# Mutating a minibinder against a Cyclobacterium beta-lactamase

The target is a beta-lactamase from Cyclobacterium: MVRFNYYCYYLILSSVLLCISTSSVKCQQLLNDYLLTLDGSVELSYIIQDKEGNVLSKLNADKKIPSASIIKIPLLIYFMQNVEEGKVKLSDSYQLKEADKVGGSGKLQYKPTAYPATYEYLAKEMIRVSDNTATNILIRKLGLQQFQEWLRENGYKTTQLNRFMMDFEAIALGQQNYLSAEEMNRLLLGLLNGQLLNKASAYQAIEWLKNCEDDNALPHLLPDGIAVAHKTGTLEYVRGDAGILYGEKTIVLTVMVEHFSNVANADKIIAEIGRLAYQEFAQ

The starting design is a 68-residue minibinder: PPYQIPYDMGEDDFIRFAQVLLKVALRTGNPEYLELYEEYMELVESGEADRESAREYLERFREVARRE

Co-folded model of the target and the binder:
Amino acid sequence: MVRFNYYCYYLILSSVLLCISTSSVKCQQLLNDYLLTLDGSVELSYIIQDKEGNVLSKLNADKKIPSASIIKIPLLIYFMQNVEEGKVKLSDSYQLKEADKVGGSGKLQYKPTAYPATYEYLAKEMIRVSDNTATNILIRKLGLQQFQEWLRENGYKTTQLNRFMMDFEAIALGQQNYLSAEEMNRLLLGLLNGQLLNKASAYQAIEWLKNCEDDNALPHLLPDGIAVAHKTGTLEYVRGDAGILYGEKTIVLTVMVEHFSNVANADKIIAEIGRLAYQEFAQ
Amino acid sequence: PPYQIPYDMGEDDFIRFAQVLLKVALRTGNPEYLELYEEYMELVESGEADRESAREYLERFREVARRE
Repeated sequence: MVRFNYYCYYLILSSVLLCISTSSVKCQQLLNDYLLTLDGSVELSYIIQDKEGNVLSKLNADKKIPSASIIKIPLLIYFMQNVEEGKVKLSDSYQLKEADKVGGSGKLQYKPTAYPATYEYLAKEMIRVSDNTATNILIRKLGLQQFQEWLRENGYKTTQLNRFMMDFEAIALGQQNYLSAEEMNRLLLGLLNGQLLNKASAYQAIEWLKNCEDDNALPHLLPDGIAVAHKTGTLEYVRGDAGILYGEKTIVLTVMVEHFSNVANADKIIAEIGRLAYQEFAQ
Repeated sequence: PPYQIPYDMGEDDFIRFAQVLLKVALRTGNPEYLELYEEYMELVESGEADRESAREYLERFREVARRE
């Protein structure tokens, strides 16, 4: 009996090895198999949904995480709602002030005082290059408290904008911006499905998100021609990407990586998840 | 909650961080913040400031703030 069981195990192992060998060209690595290969020191949070909102895969999706620049997605949605309500006109100019200028991402900080930036330009640069000067101007225009109230009223309990971009004093006092992967995906689904903006505004917001310049994360390993409407974010120990992936089937995903050894390693993880999610769910 | 700083910082960002230290020193009158500002400005002026030094001085700023 033991010899028969051993022989049976040997045949099973041979069949698995032969299957792997014969299928190496066509065998698809599944997302779950990839996740088992990850270093235990990295903390991963994600959610992947189809356009109907069915959860295809998730991990730590309700975790409260520093948002980095991914908070600019709900800020864009709220901005476009204010445009729809007539509180903001895209063609109106804002005169750049020295007090507006902050560092980090973006080139608006280097423009001269009184540079005439339209609200359309500010929103586009906030998304395209993650311009922090543009972002902070928009937060002041829309009202920080009003935006926070909008998040709470619409059931976004974890998503918070508690500080301006590049606000070192706020950071030192322990203030941080937050999201969860689940809430970010709910925002993206609401954008995609016409629940947050009218059709023209949603189309415009999505087109701006398709022009996010940082293609090192979710888009990096996708086939040429696959559009991704997304926003990346980076802090010292957080890297993430959140977006809508336009394959044969549309999927929505937010991926957050914490405690990475370097940003390139985090980007590789996010890009592999994007590739595997595309292969498994978006074809 | 981790106190995370921006990842992409240039020379202008280190100057702006130093200006925060000075602003707080002037507002509070606490000489410990002024000492942090003067030390950090030496790193900035010598070209030695980087993200790691900004994180280090942020933590020292927080230590002073906790004692108040």

The binder's N-terminal loop runs alongside target residues Thr234 to Val238, making backbone hydrogen bonds. Its first and third helices meet a target helix bearing Phe168, Glu169 and Ala172, and its first helix also reaches the target loop around Gly103.

All structures and outcomes here come from computational prediction, and none was measured in a lab. Each mutant is made from and compared with the reference, the best design so far, and its mutations carry forward only if it becomes the new reference.

## L58M

Leu58, in the binder's third helix, rests against target Ala172. What happens with a methionine there?

The score is essentially unchanged, so the starting design remains the reference. Met58 reaches target Phe168 as well as Ala172, and binder Pro6 and Phe61 also gain contacts. The extra packing brings no clear benefit, suggesting that either hydrophobic side chain serves in this setting.

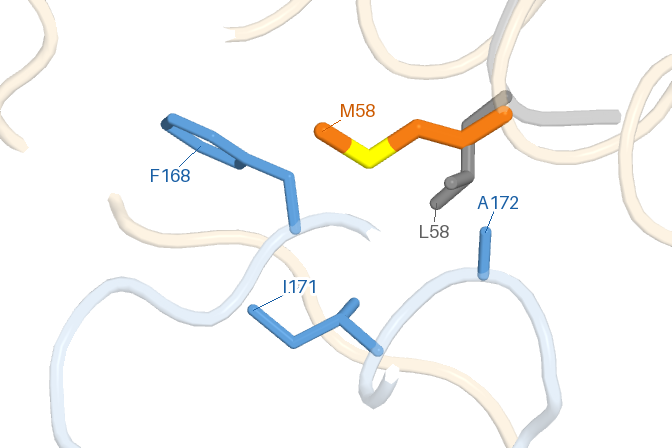
L58M beside target Phe168, Ile171 and Ala172, with the old side chain in gray, the new one in orange and target residues in blue. Dashes in these pictures mark polar contacts in a single prediction; the text follows the consensus of the predictions, so the two can differ.

## Y7E/D13V

In the binder's loop, Tyr7 lies against target Thr234, Leu235 and Val263. Asp13, in the first helix, touches target Gly103 and hydrogen-bonds to the backbone of Gly104. How do glutamate and valine fare in their places?

This mutant is predicted to bind far more weakly, and it cannot be placed on the target with confidence. Putting a charge against a largely nonpolar patch could be responsible, as could removing a hydrogen-bonding side chain.

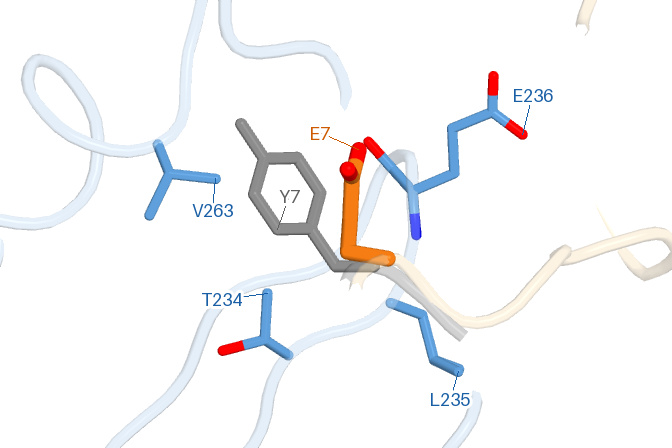
Y7E with target Thr234, Leu235, Glu236 and Val263.

## R51H/F61L

On the binder's third helix, Arg51 only grazes target Glu236, while Phe61 contacts target Ala172. What comes of histidine at 51 and leucine at 61?

The pair is inferior by the score. His51 settles against Glu236 and Leu61 still meets Ala172, so the contacts offer no clear explanation. A smaller hydrophobic surface or less positive charge near the glutamate might matter.

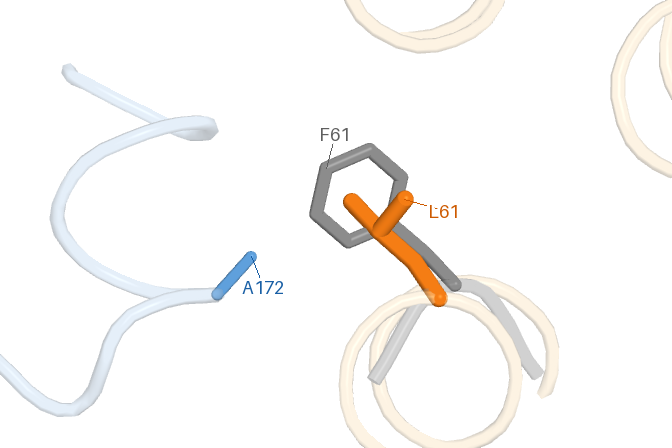
F61L next to target Ala172.

## Y3I

Tyr3, in the binder's loop, makes only glancing contact with target Ile171. Does an isoleucine here make a difference?

It does: the mutant is predicted to bind far more tightly and becomes the reference. Ile3 itself merely brushes target Ile171, Ala172 and Glu236. Elsewhere, binder Arg51, Leu58 and Phe61 gain contacts with target Glu236, Phe168 and Glu169 respectively, while binder Lys23 loses its salt bridge to Glu169. The smaller side chain may let the third helix seat better.

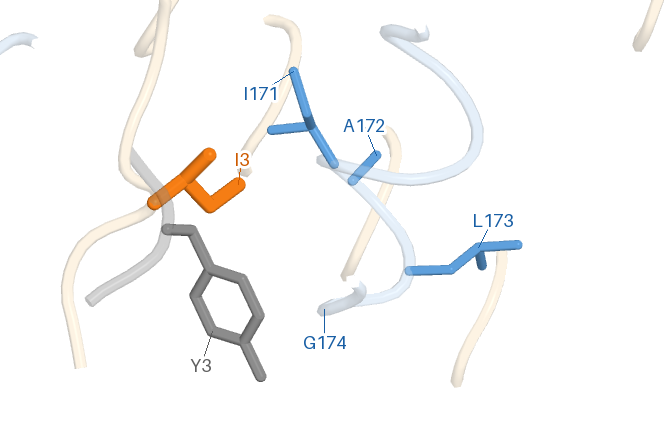
Y3I near target Ile171, Ala172, Leu173 and Gly174.

## R62Y

Arg62, in the binder's third helix, touches target Ala172 and hydrogen-bonds to its backbone. How does tyrosine compare?

Predicted binding is weaker, and arginine stays. Tyr62 covers target Ala172 and Leu173, but the hydrogen bond is gone and binder Leu58 loses touch with target Phe168. These losses may outweigh the gains, which include the return of the binder's Lys23 salt bridge.

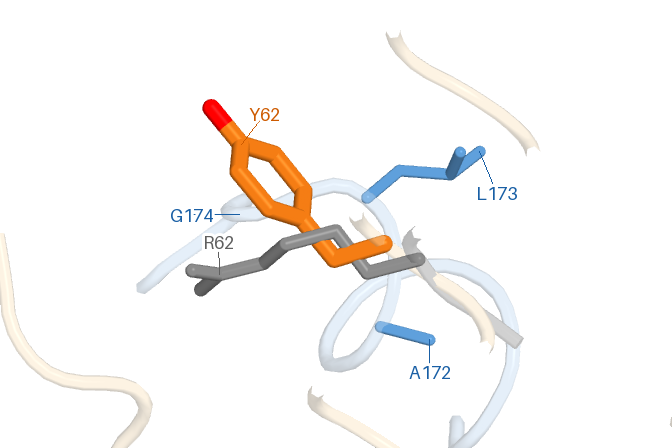
R62Y alongside target Ala172, Leu173 and Gly174.

## I5F/Y7D

Binder Ile5 sits against target Glu236, their backbones joined by a hydrogen bond, and nearby Tyr7 covers target Thr234, Leu235 and Val263. What if they become phenylalanine and aspartate?

By the score, the result is far inferior. Phe5 keeps the backbone pairing and reaches target Phe168 and Ile171, but Asp7 contacts only Thr234. Binder Asp13 and Arg16 also lose their hydrogen bonds to the target. Removing the tyrosine ring is a plausible cause, though this pair cannot separate it from the added bulk at position 5.

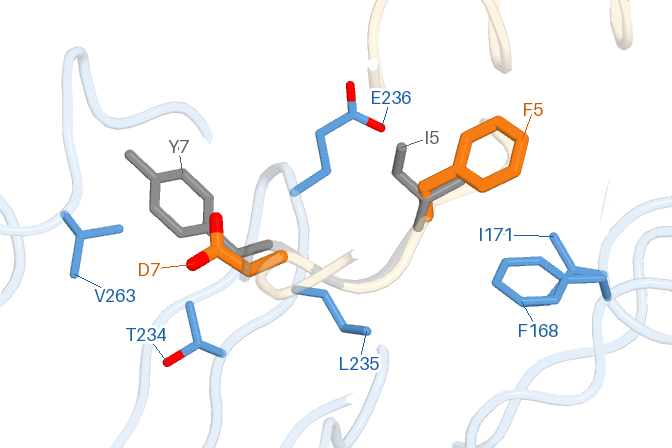
I5F/Y7D among target Phe168, Ile171, Thr234, Leu235, Glu236 and Val263.

## P2I/I5V

Binder Pro2 has no consistent contact with the target, while Ile5 pairs with target Glu236. Where do isoleucine at 2 and valine at 5 lead?

They lead to tighter predicted binding, and both enter the reference. Ile2 meets target Tyr237, and Val5 preserves the packing and backbone bond with Glu236. Binder Pro6 and Leu58 now reach target Ile171, and binder Gln4 reaches target Pro66. The loop may fit more snugly, although neither mutation can be credited alone.

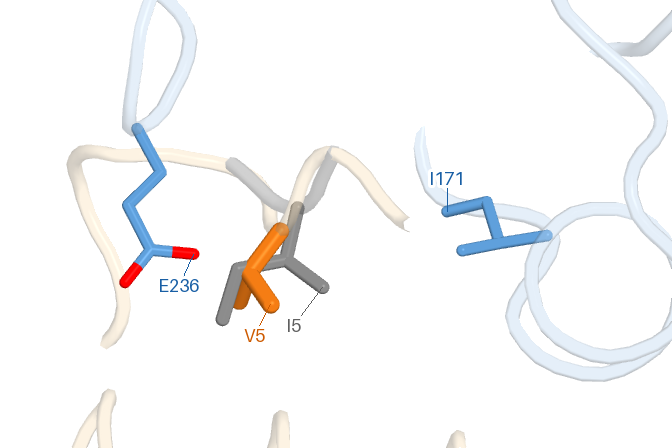
I5V with target Ile171 and Glu236.

## R16S/R55K

Arg16, in the binder's first helix, contacts target Val102 and hydrogen-bonds to Gln109. Arg55, in the third, forms a salt bridge with target Glu236 and a hydrogen bond with Tyr237. What is the effect of serine and lysine, respectively?

The mutant is predicted to bind much more weakly. Ser16 only skims target Phe168, and Lys55 keeps the hydrogen bond and Glu236 contact but not the salt bridge. Arginine's reach and broad charged tip probably matter at one or both sites.

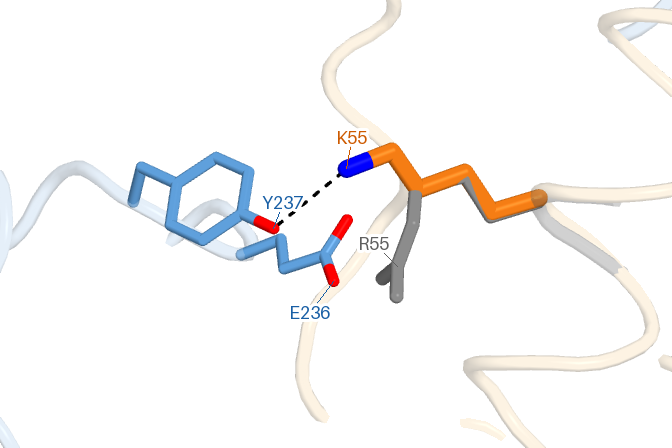
R55K beside target Glu236 and Tyr237.

## Q4R

Gln4, in the binder's loop, touches target Pro66, Leu235 and Tyr237 and hydrogen-bonds to the Tyr237 backbone. How does the site respond to arginine?

The change is inferior by the score. Arg4 retains the hydrogen bond and adds a salt bridge to target Glu258, yet neither it nor binder Ile2 now lies against Tyr237, and binder Val24 parts from target Glu169. Accommodating the longer side chain may cost more than the salt bridge returns.

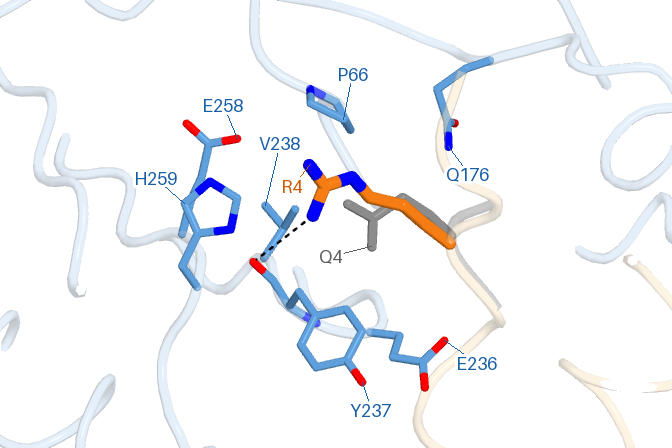
Q4R amid target residues including Pro66, Tyr237, Val238 and Glu258.

## Q4A/D13E

Binder Gln4 and Asp13 both hydrogen-bond to the target backbone, at Tyr237 and Gly104 respectively. What follows when the first shrinks to alanine and the second lengthens to glutamate?

Predicted binding is far weaker, and no reliable bound arrangement emerges. Alanine cannot make glutamine's side-chain hydrogen bond, and glutamate may be too long for aspartate's place, but either explanation is tentative.

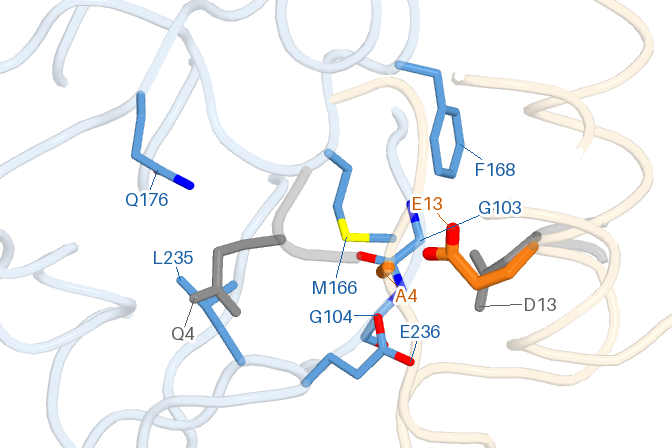
Q4A/D13E laid onto the reference's pose, near target Gly103, Gly104, Leu235 and Glu236.

## I2A/Y7D

Binder Ile2 leans on target Tyr237, and Tyr7 on target Thr234, Leu235 and Val263. How does the loop do with alanine and aspartate instead?

This combination is far inferior by the score. Ala2 has no lasting target contact and Asp7 retains only Thr234. Binder Asp8 picks up contacts with target Gly104 and Ser105, apparently too little to offset the lost nonpolar packing.

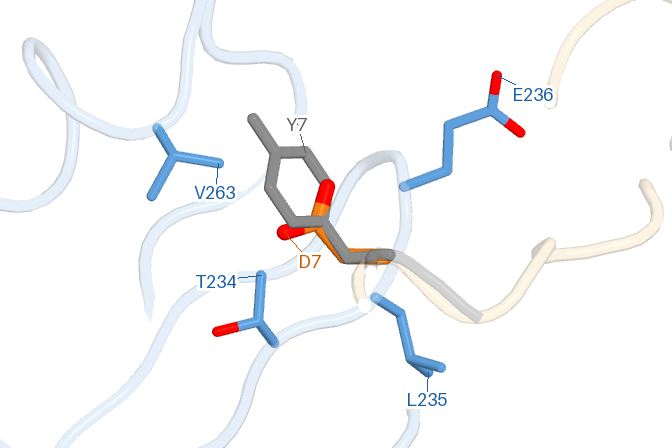
Y7D, from the I2A/Y7D mutant, with target Thr234, Leu235, Glu236 and Val263.

## Y7D

What does aspartate do on its own, replacing binder Tyr7 over target Thr234, Leu235 and Val263?

The single mutant is predicted to bind far more weakly. Asp7 touches Thr234 and Leu235 but misses Val263, while binder Asp8 again gains target Gly104 and Ser105. This mutation alone is thus enough for a large loss. A short, charged side chain likely suits the patch poorly, which also fits the earlier mutants carrying an acid at position 7.

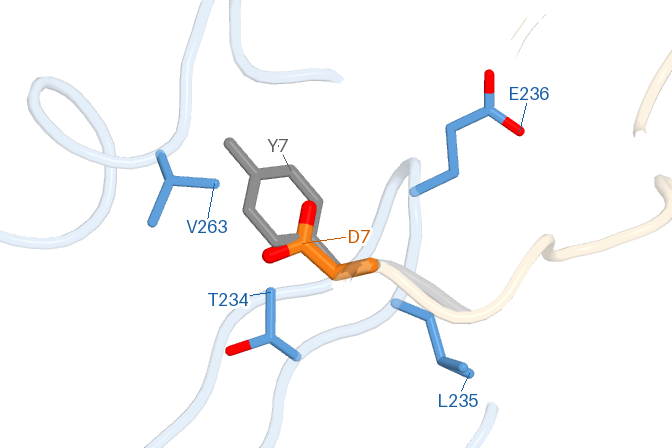
Y7D alone, facing target Thr234, Leu235, Glu236 and Val263.

## I3Y

Binder Ile3 makes only light contact with target Ile171, Ala172, Glu236 and Tyr237. With positions 2 and 5 now changed, what does restoring tyrosine do?

The reversal is far inferior by the score. Tyr3 just grazes Glu236 and Tyr237, and binder Leu58 and Phe61 lose their contacts with target Phe168 and Glu169. Those same contacts appeared with Y3I, supporting the idea that position 3 influences how the third helix sits.

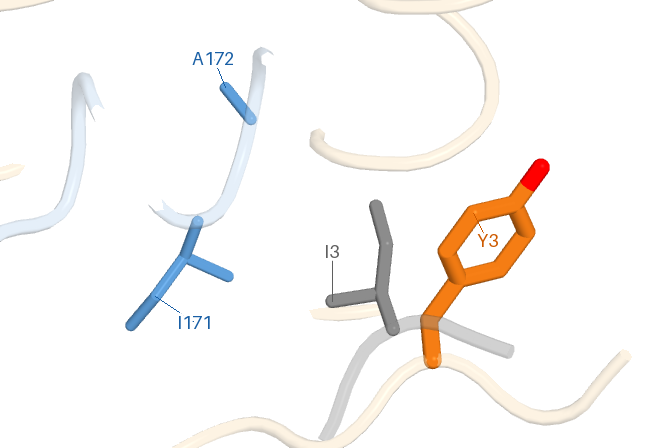
I3Y near target Ile171 and Ala172.

## L58M/R62Y

Binder Leu58 now contacts target Phe168, Ile171 and Ala172, while Arg62 touches Ala172 without its earlier hydrogen bond. What do methionine and tyrosine do together?

The pair is predicted to bind more tightly and becomes the reference. Met58 keeps leucine's partners, Tyr62 spreads across target Ala172, Leu173 and Gly174, and binder Ile3 settles onto Ile171 and Ala172.

Separately, in earlier references, L58M is neutral and R62Y unfavorable. The two may cooperate, or replacing Arg62 may cost less once it has no hydrogen bond to lose. The binder's loop has also changed in between, so the cause remains open.

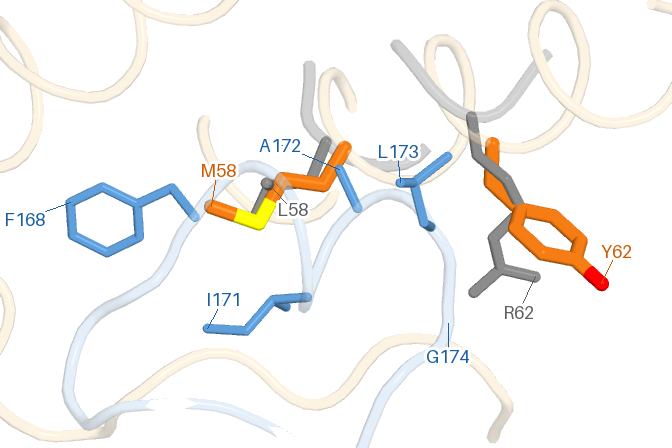
L58M/R62Y with target Phe168 and Ile171 through Gly174.

## I3Q

Binder Ile3 now nestles against target Ile171 and Ala172. How does a polar glutamine compare?

It is inferior by the score. Gln3 keeps both contacts and adds a hydrogen bond to the Ala172 backbone, but binder Tyr62 loses Ala172 and binder Lys23 loses its salt bridge, among other shifts. Taken with the tyrosine results, this suggests that a compact, nonpolar side chain fits best here.

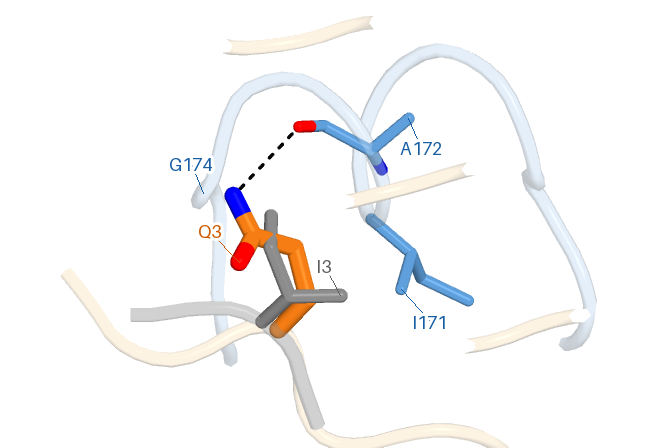
I3Q beside target Ile171, Ala172 and Gly174.

## I2K/F17R

Binder Ile2 now only brushes target Gly174, while Phe17, in the first helix, lies against target Phe168. What happens when they become lysine and arginine?

The mutant is predicted to bind far more weakly, and its position on the target is uncertain. Replacing an aromatic partner of Phe168 with a charge seems the likelier cause, though a contribution from Lys2 cannot be excluded.

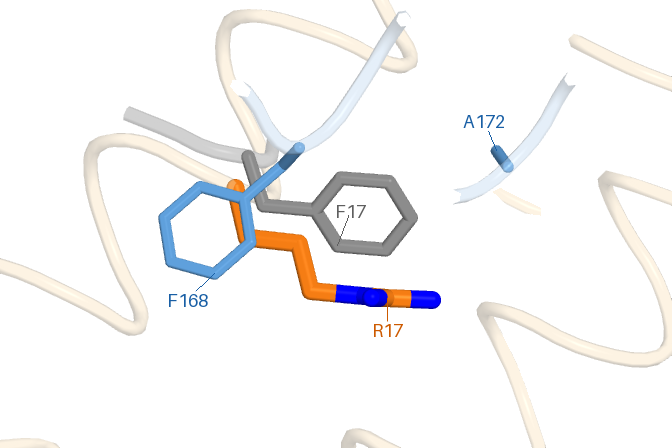
F17R with target Phe168 and Ala172.

## The final design: P2I/Y3I/I5V/L58M/R62Y

The best design overall is the reference established by L58M/R62Y: PIIQVPYDMGEDDFIRFAQVLLKVALRTGNPEYLELYEEYMELVESGEADRESAREYMERFYEVARRE

It is predicted to bind far more tightly than the starting design, and its interface is modelled with confidence.

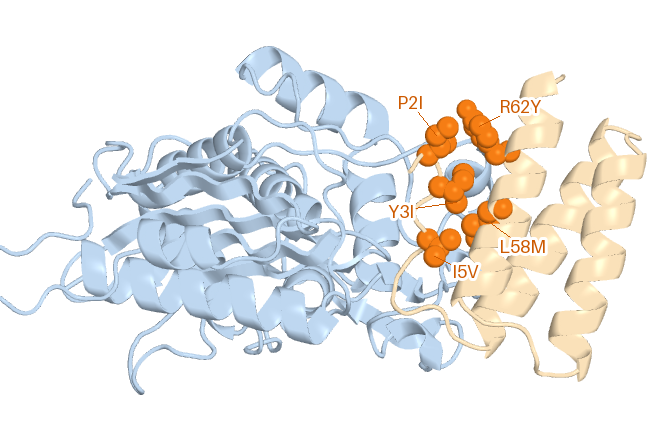
The whole final complex, with the target in pale blue, the binder in pale orange and side chains that differ from the start as orange spheres.

## What this target wants from a binder

The predictions favor a loop that follows target residues 234 to 238. Binder Gln4 hydrogen-bonds to the backbone of target Tyr237, a small hydrophobic residue at 5 pairs its backbone with target Glu236, and the ring of binder Tyr7 covers target Thr234, Leu235 and Val263. At binder position 3, isoleucine is preferred to glutamine and strongly preferred to tyrosine.

They also favor hydrophobic cover from target Phe168 to Leu173, supplied by binder Pro6, Met9, Phe17, Met58, Phe61 and Tyr62, with Met58 and Tyr62 showing a benefit only when introduced together. Positive side chains complement the nearby acids: binder Lys23 and Arg27 pair with target Glu169, and binder Arg55 with target Glu236.

The clearest things to avoid are aspartate at binder position 7 and tyrosine at 3. Paired mutations also advise caution, with less certainty, about replacing binder Asp13, Arg16, Phe17 or Arg55. Arginine at 4 and glutamine at 3 each add a polar bond yet weaken predicted binding, so the predictions appear to favor preserving the surrounding fit over adding such a bond.